User: The target is CLP11 from Sphyrna zygaena, possibly a single domain of it: MEKLSKNITDVMNTISRKLESLPRPKYRNRPCPDDWTFFNGSCYIFSAMKASWSDSQKYCSIQQAHLLVINTIEEQYFIAMKGKAKEFWFGLHDRDTENKWEWVDGTDYEATTKFWAPGEPNNANSGEDCAHTNGSGRWNDNNCSKDLFFICEQEARSA

The starting minibinder is: DDDDDDDAEVFMGMFDNIEDLLDFMQALSQLVERQQDNPGVDTEEAREFIEEMLRVAARFLRQ

Predicted starting complex, target first:
């Protein structure tokens, strides 16, 4: 316990030192639409309403975006923290072929890091399954017709 | 701004134990390293996220 706390404190101090050495931009350019959040080259919106997976994807498309695609560990933890314990659909599904998980943007599922909660995906439903974050931000599968909050992602505008 | 107590509750819910927190802090260190590799890009929201996570982690360790 004391050793782990010291290790974490050492990592935190290292992070703080590195962060202090980063230059701050002389202006705050917001490359995202109003109410969207910028992170690491992308813009995100966390819905205020619940919808089915299909309706969520349609909503994102109307906004010239897509359901969230999680490419990196830092993106995963950013989403988890911003989600504030709510559950959100994101852009992963096995609707076309059972047990073949596919990202909505064509990113190779096998090539990406997975953040399934323990025991997931469990495929308890025999139909089409879609992925959503749970209260800790890890992934669960569920029936795609369930109404959940959802996250849209788009590329940030270039200068 | 957001309520710090809400952020702390989400943070506590993300981890079951101190080992999970260490893993997360290592991931944050990697994020900072990528920011060092791209100093001309506006990453203010990432910086703010990292700073918030440092404050929450410090509060977690005080308990």
């Amino acid at each position: 316990m004391e050793k782990l706390s010291k290790n974490i404190t050492d990592v935190m101090n290292t992070i703080s030192r590195k962060l202090e050495s980063l230059p701050r931009p002389k202006y705050r350019n917001r490359p995202c639409p109003d109410d969207w959040t910028f992170f690491n080259g992308s813009c995100y919106i966390f819905s205020a309403m619940k919808a089915s997976w299909s309706d969520s994807q349609k909503y994102c498309s109307i906004q010239q975006a897509h359901l969230l695609v999680i490419n990196t560990i830092e993106e995963q933890y950013f989403i988890a923290m911003k989600g504030k314990a709510k559950e959100f659909w994101f852009g992963l599904h096995d609707r076309d072929t059972e047990n073949k998980w596919e990202w909505v943007d064509g990113t190779d599922y096998e090539a990406t890091t997975k953040f399934w909660a323990p025991g997931e995906p469990n495929n308890a439903n025999s139909g089409e399954d879609c992925a959503h974050t749970n209260g800790s931000g890890r992934w669960n599968d569920n029936n795609c017709s369930k109404d959940l909050f959802f996250i849209c992602e788009q590329e940030a505008r270039s200068a | 701004d957001d309520d710090d107590d809400d952020d702390a509750e989400v943070f506590m819910g993300m981890f079951d134990n101190i080992e999970d927190l260490l893993d997360f802090m290592q991931a944050l260190s990697q994020l900072v390293e990528r920011q060092q590799d791209n100093p001309g890009v506006d990453t203010e929201e990432a910086r703010e996220f990292i700073e918030e996570m440092l404050r929450v982690a410090a509060r977690f360790l005080r308990q």

Every structure here, and every gain, loss or tie, is a computed estimate rather than a measurement.

What does S29N do in the binder's second helix?

Model: It is expected to enhance affinity, so this mutant becomes the incumbent. Ser29 rests against the target's Ile15. Asn29 keeps that contact and adds a hydrogen bond to the target's Lys18. The longer polar side chain probably gains enough from this to outweigh packing lost at the binder's Gln35 and Leu61.

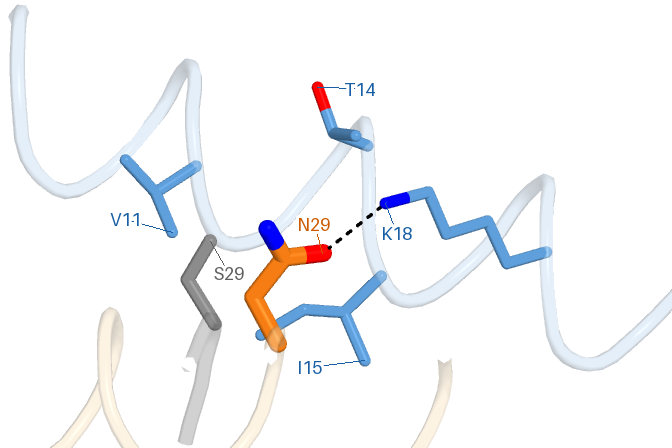
S29N beside the target's Val11, Thr14, Ile15 and Lys18, with the old side chain gray, the new one orange and target residues blue. These views use one predicted model apiece and draw its polar contacts as dashes; a bond that most other predictions lack is treated as absent in the text.

User: What about A27N, in the same helix?

Model: Predicted affinity decreases, and Ala27 stays. Alanine lies against the target's Glu74, whereas asparagine meets Ile73, and the binder's Met14 loses touch with the target's Met81. A larger, polar group may fit poorly here and nudge the binder aside.

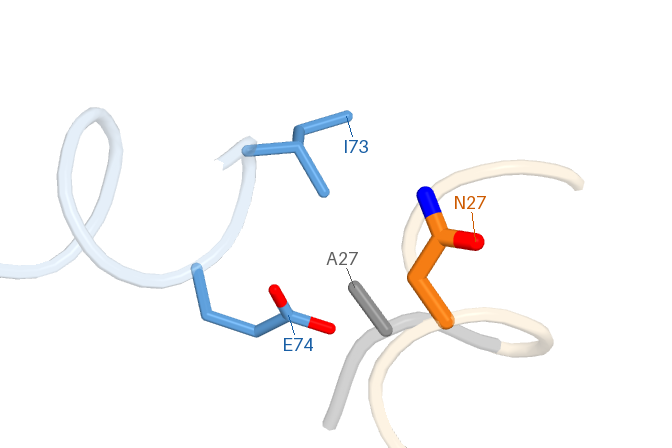
A27N with the target's Ile73 and Glu74.

User: And L22V, also in helix 2?

Model: It underperforms in silico and is dropped. Leu22 packs against the target's Ile8, and valine touches both Ile8 and Leu4, so the contacts don't explain the decline. Valine's weaker preference for helices could contribute.

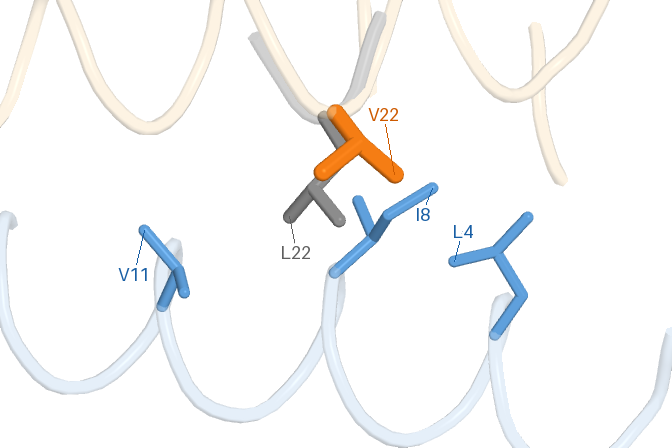
L22V near the target's Leu4, Ile8 and Val11.

User: How does E19S fare, near the start of that helix?

Model: Predicted affinity is about the same, so the incumbent stands. Glu19 leans on the target's Leu4, which the shorter serine only grazes. That contact seems to be worth little.

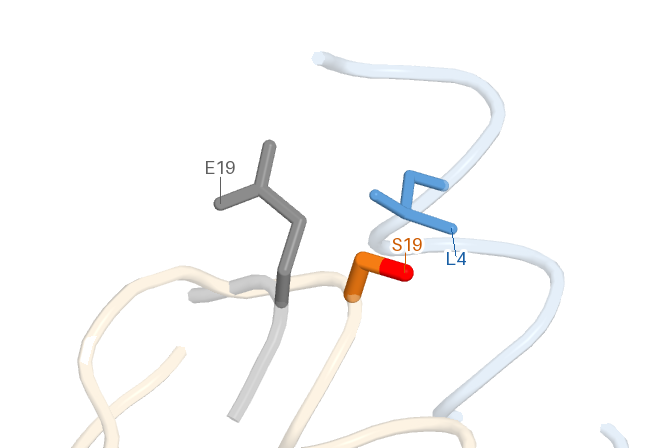
E19S next to the target's Leu4.

User: What happens with L54F, in helix 3?

Model: The mutant is far less likely to bind, by the model, and is discarded. Leu54 nestles among the target's Met12, Ile15 and Ser16. With phenylalanine, the binder has no reliable placement. The ring is hydrophobic too, but plausibly too bulky and rigid for this space.

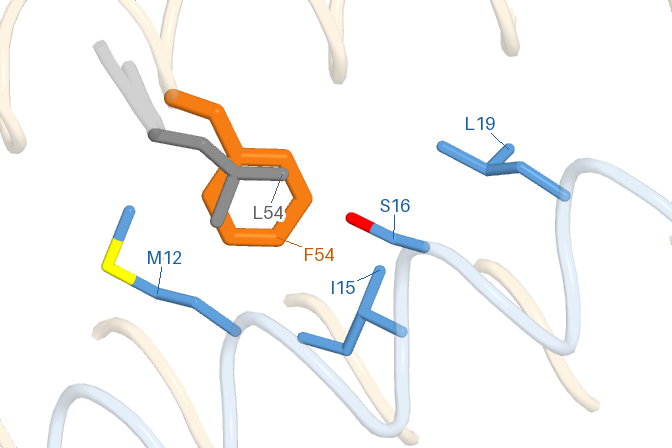
L54F amid the target's Met12, Ile15, Ser16 and Leu19.

User: What does I18R do, early in helix 2?

Model: It is computed to be neutral, and Ile18 remains. Isoleucine packs against the target's Leu4 and Ile8. Arginine's long stem does the same, and it adds a hydrogen bond to the target's Ser5. Elsewhere, the binder's Phe24 gains the target's Ile73 while its Val10 and Met14 lose Met81, so the changes may cancel.

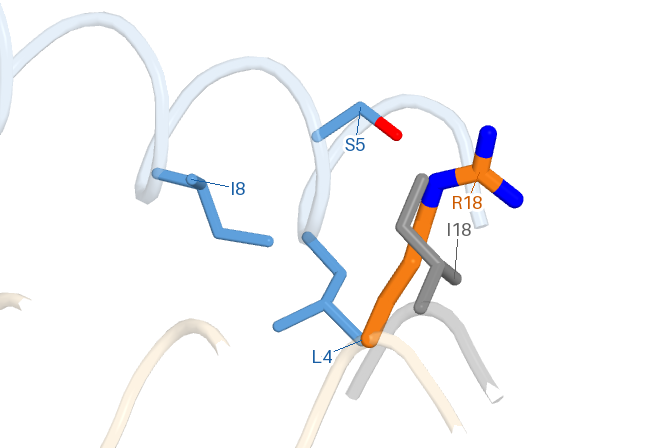
I18R with the target's Leu4, Ser5 and Ile8.

User: And D4E, in helix 1?

Model: The model sees no real difference, so it isn't kept. Neither aspartate nor glutamate makes a lasting contact with the target, and the charge is unchanged.

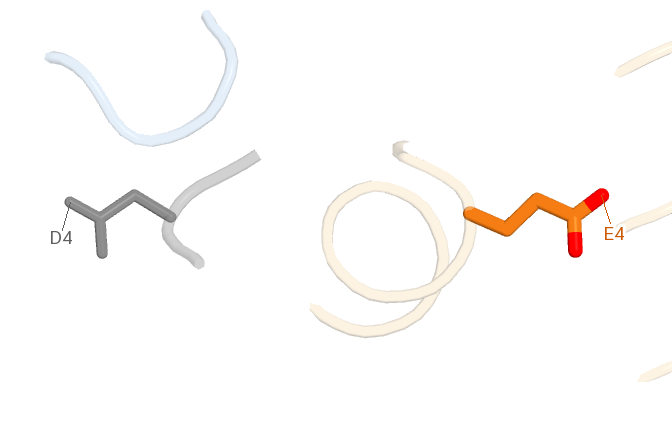
D4E, with the old binder laid onto the new pose and no target residue close enough to draw.

User: What about E19K?

Model: It ties with the incumbent in silico, and Glu19 stays. Lysine only brushes the target's Leu4, where glutamate packs against it. Together with the serine result, this suggests that charge matters little here.

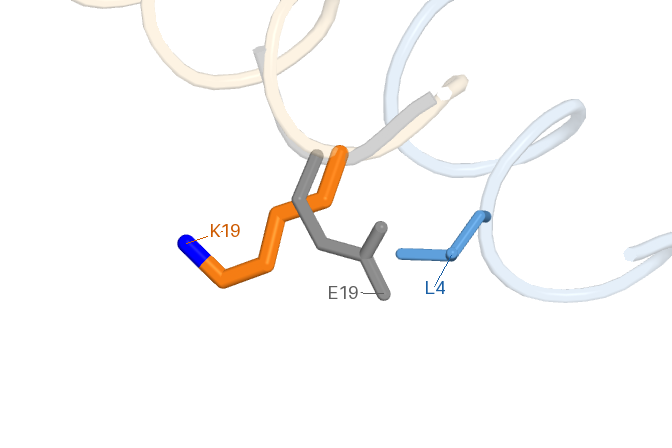
E19K beside the target's Leu4.

User: How does R34K do, late in helix 2?

Model: Predicted affinity hardly moves, so Arg34 is retained. Arginine hydrogen-bonds to the target's Asn40 and forms a salt bridge with its Glu74. Lysine keeps only the hydrogen bond, which suggests the bridge is dispensable, at least while the position stays positive.

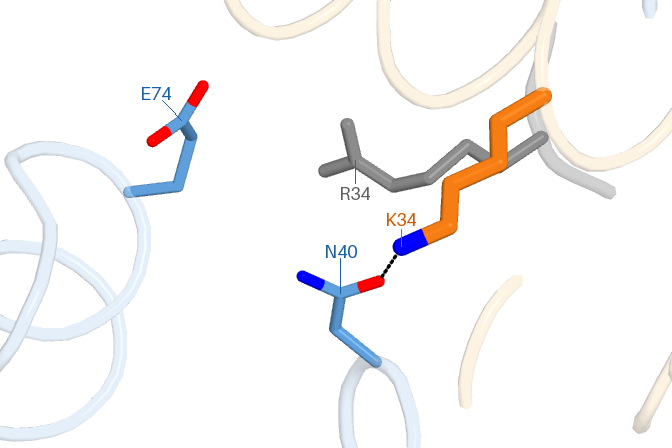
R34K with the target's Asn40 and Glu74.

User: And L54Y?

Model: It is expected to reduce affinity sharply and is rejected. Leucine's snug contact with the target's Met12, Ile15 and Ser16 gives way to a complex the model cannot place with confidence. Both aromatic replacements behave alike, pointing to ring size or shape more than tyrosine's hydroxyl.

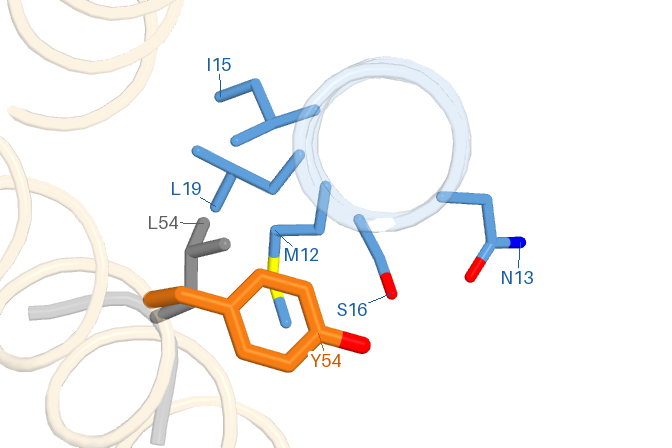
L54Y among the target's Met12, Asn13, Ile15, Ser16 and Leu19.

User: What if Q26V in helix 2 comes with L61R in helix 3?

Model: The pair is computed to be unfavorable, and neither is kept. Gln26 only skims the target's Val11, while Leu61 packs against its Ile8. The mutant's pose is too uncertain to read new contacts from. A charge beside Ile8 might be costly, but the two edits can't be separated.

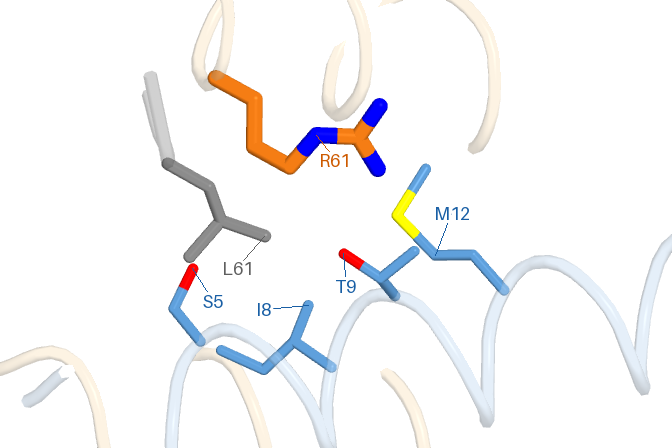
L61R near the target's Ser5, Ile8, Thr9 and Met12.

User: What does M14V do, in helix 1?

Model: Predicted affinity increases greatly, making this the incumbent. Met14 touches the target's Tyr77, Ala80 and Met81, and its backbone hydrogen-bonds to Arg138. Valine keeps only Tyr77, so local contacts don't explain the gain. The smaller side chain may let the binder settle differently: its Phe24, Gln35 and Val41 pick up the target's Ile73, Leu22 and Phe38, respectively, although contacts at binder Asp7, Val10 and Asp16 are lost.

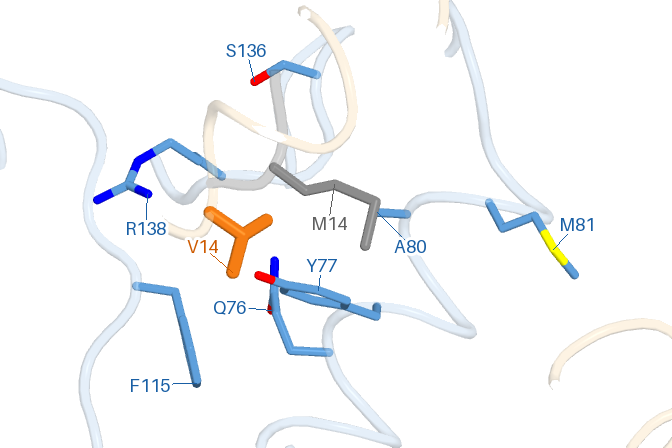
M14V with the target's Tyr77, Ala80, Met81 and Arg138.

User: How about L31M and E33D in helix 2, with A46D in helix 3?

Model: This mutant outperforms the incumbent in silico, and all three edits carry forward. Met31 packs against the target's Phe39 and Asn40, as leucine does. Asp33 preserves glutamate's salt bridge to the target's Lys18, though not its packing. Where Ala46 touches the target's Phe39, Asp46 meets Phe38 and hydrogen-bonds to the backbone of Asn40. That bond is a plausible source of the gain, but no edit is tested alone, and other contacts shift too.

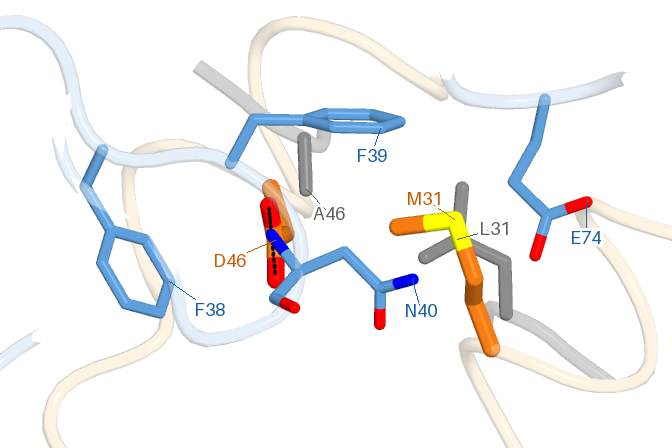
L31M and A46D near the target's Phe38, Phe39, Asn40 and Glu74.

User: And D42Y, in the loop before helix 3, with R47I in that helix?

Model: Together they are expected to reduce affinity, so both are dropped. Asp42 forms a salt bridge with the target's Arg28 and a hydrogen bond to the backbone of Asn29, while tyrosine only rests on Asn40. Arg47 hydrogen-bonds to the backbone of the target's Leu19 and Leu22, whereas isoleucine just packs against Pro25. Losing these polar anchors probably outweighs any relief from removing a positive charge near the target's Arg24.

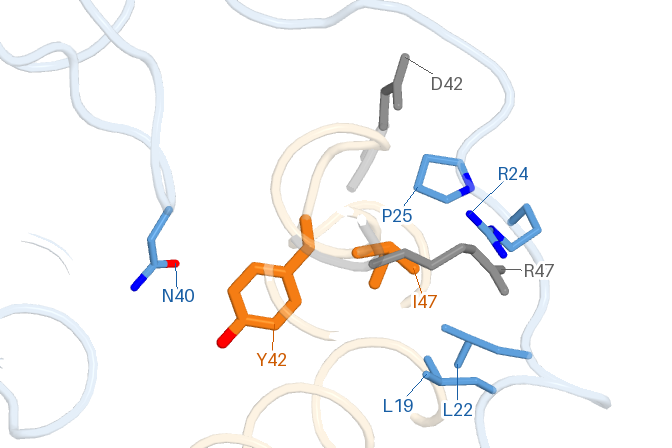
D42Y and R47I, with the old binder laid onto the new pose, near the target's Leu19, Leu22, Arg24, Pro25 and Asn40.

User: What comes of D7A in helix 1, plus D46E and E51K in helix 3?

Model: Predicted affinity decreases steeply, and the incumbent holds. Ala7 gives up aspartate's salt bridge to the target's Lys84 and just grazes Met81. Glu46 retains aspartate's contacts with the target's Phe38 and Asn40, and position 51 hardly reaches the target's Leu19 either way. The binder's Asp20 and Glu45 also lose salt bridges, to the target's Arg138 and Arg30. Weaker charge pairing may be responsible, though no single edit can be blamed.

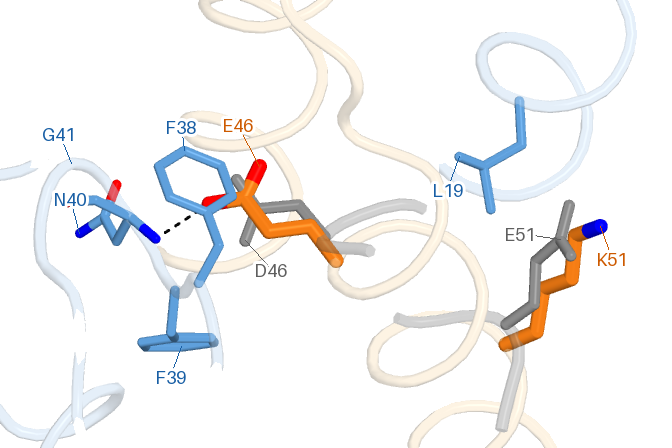
D46E and E51K with the target's Leu19, Phe38, Phe39 and Asn40.

User: What about E19P in helix 2, with E44D and E45F early in helix 3?

Model: The combination is computed to be strongly unfavorable and is set aside. Pro19 still touches the target's Leu4, but the neighboring binder Ile18 loses Met1 and Ser5. Asp44 forms a salt bridge with the target's Arg28, where glutamate pairs with Arg24. Phe45 packs against the target's Arg28, Pro31 and Phe38, but forfeits glutamate's salt bridge to Arg30 and hydrogen bond to the Phe38 backbone. Those polar losses could matter, as could proline's constraint on the binder backbone.

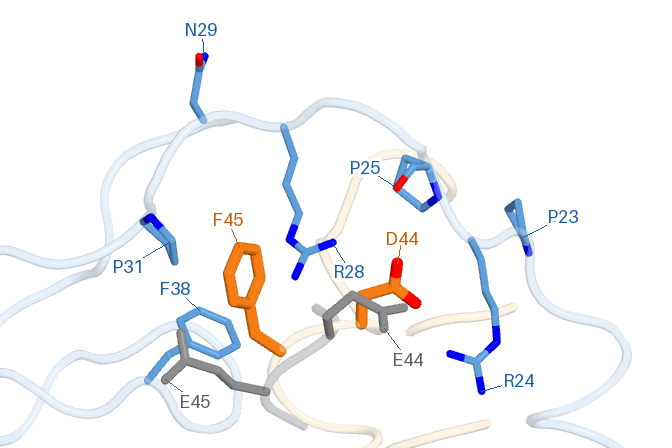
E45F and E44D by the target's Arg24, Pro25, Arg28, Pro31 and Phe38.

User: How does R34A fare with D46E?

Model: It underperforms by a wide margin in silico, so neither edit stays. Arg34 only brushes the target's Asn40 in this incumbent, and alanine makes no stable contact. Glu46 again keeps aspartate's contacts, yet the binder's Glu45 again loses the target's Arg30, and its Ile50 loses Leu19. The recurrence hints that the longer side chain at 46 displaces its neighbors, although D46E never appears alone.

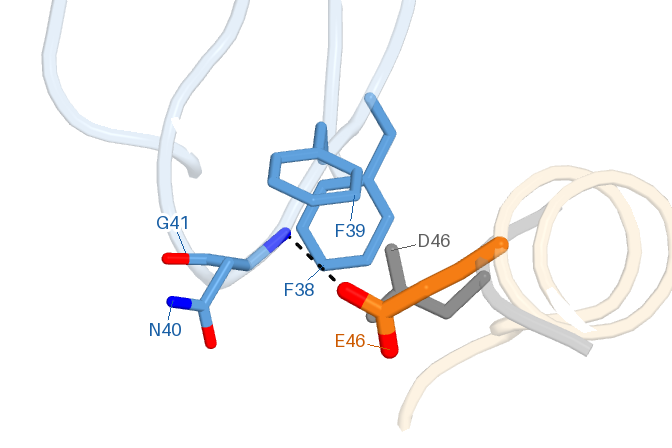
D46E beside the target's Phe38, Phe39, Asn40 and Gly41.

User: And G13K in helix 1 with M25L in helix 2?

Model: The mutant is more likely to bind, by the model, and becomes the incumbent. Gly13 barely reaches the target's Ser136, while lysine packs against Ala85. Met25 touches the target's Val11 and Met12, whereas leucine sits among Ile8, Met12 and Ile15. A closer hydrophobic fit, a steadier helix without glycine, or both may offset the lost salt bridge between binder Asp16 and target Arg138.

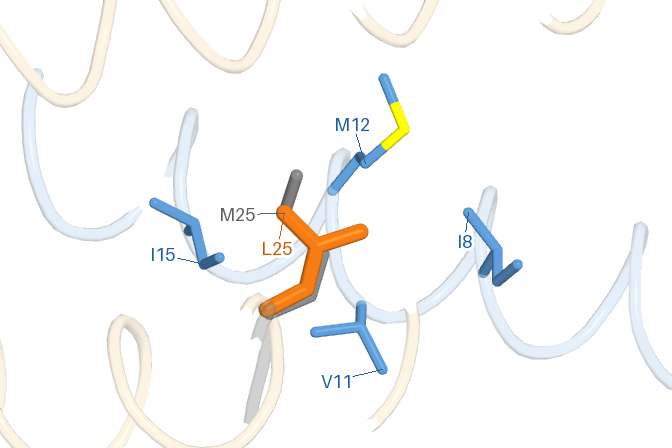
M25L among the target's Ile8, Val11, Met12 and Ile15.

User: What do V32A in helix 2 and R47I and M53N in helix 3 do together?

Model: They are expected to reduce affinity greatly, and none is kept. Val32 covers the target's Lys18 and Leu19, but alanine reaches only Lys18. Ile47 touches the target's Leu22 and Pro25 without arginine's hydrogen bonds to the backbone. Met53 packs against the target's Met81, which the polar asparagine scarcely meets. The binder's Phe24, Leu25 and Ala27 lose contacts too, so the cost may be spread across several sites.

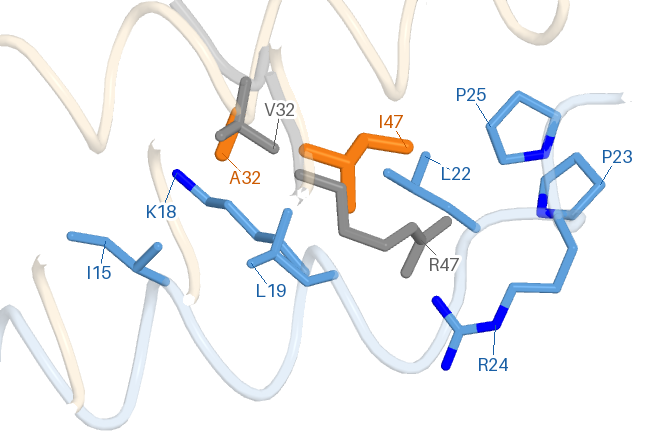
R47I and V32A near the target's Lys18, Leu19, Leu22, Arg24 and Pro25.

User: Which design comes out best overall?

Model: The one carrying G13K, M14V, M25L, S29N, L31M, E33D and A46D. It far outperforms the start in silico, and its interface is predicted with confidence.

Its sequence is: DDDDDDDAEVFMKVFDNIEDLLDFLQALNQMVDRQQDNPGVDTEEDREFIEEMLRVAARFLRQ

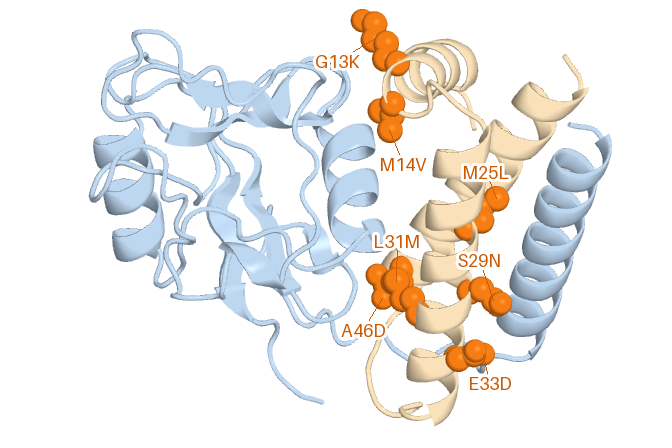
The whole final complex, with the target pale blue, the binder pale orange and side chains that differ from the start as orange spheres.

User: So what does this target want from a binder?

Model: The predictions favor well-fitted hydrophobic side chains on two surfaces. The target's helical stretch from Leu4 to Leu19 takes the binder's Leu22, Leu25, Val32, Leu54 and Leu61. The patch around the target's Tyr77 and Met81 takes the binder's Val14, Phe24, Phe49 and Met53. The clearest single-edit evidence is for leucine at 54 and a compact valine at 14.

Around these, the predictions favor polar side chains that reach a partner. The binder's Asn29 and Asp33 engage the target's Lys18, and its Asp46 and Arg47 bond to the target's backbone. Acidic binder residues at 7, 42, 44 and 45 pair with the target's Lys84, Arg28, Arg24 and Arg30. Apart from Asn29, support for these comes from combined edits and is less certain.

Binder positions 4, 18, 19 and 34 tolerate the single edits tried. The model disfavors aromatic rings at 54, asparagine at 27 and valine at 22 and, more tentatively, glutamate at 46, isoleucine at 47 and the removal of acids facing the target's basic residues.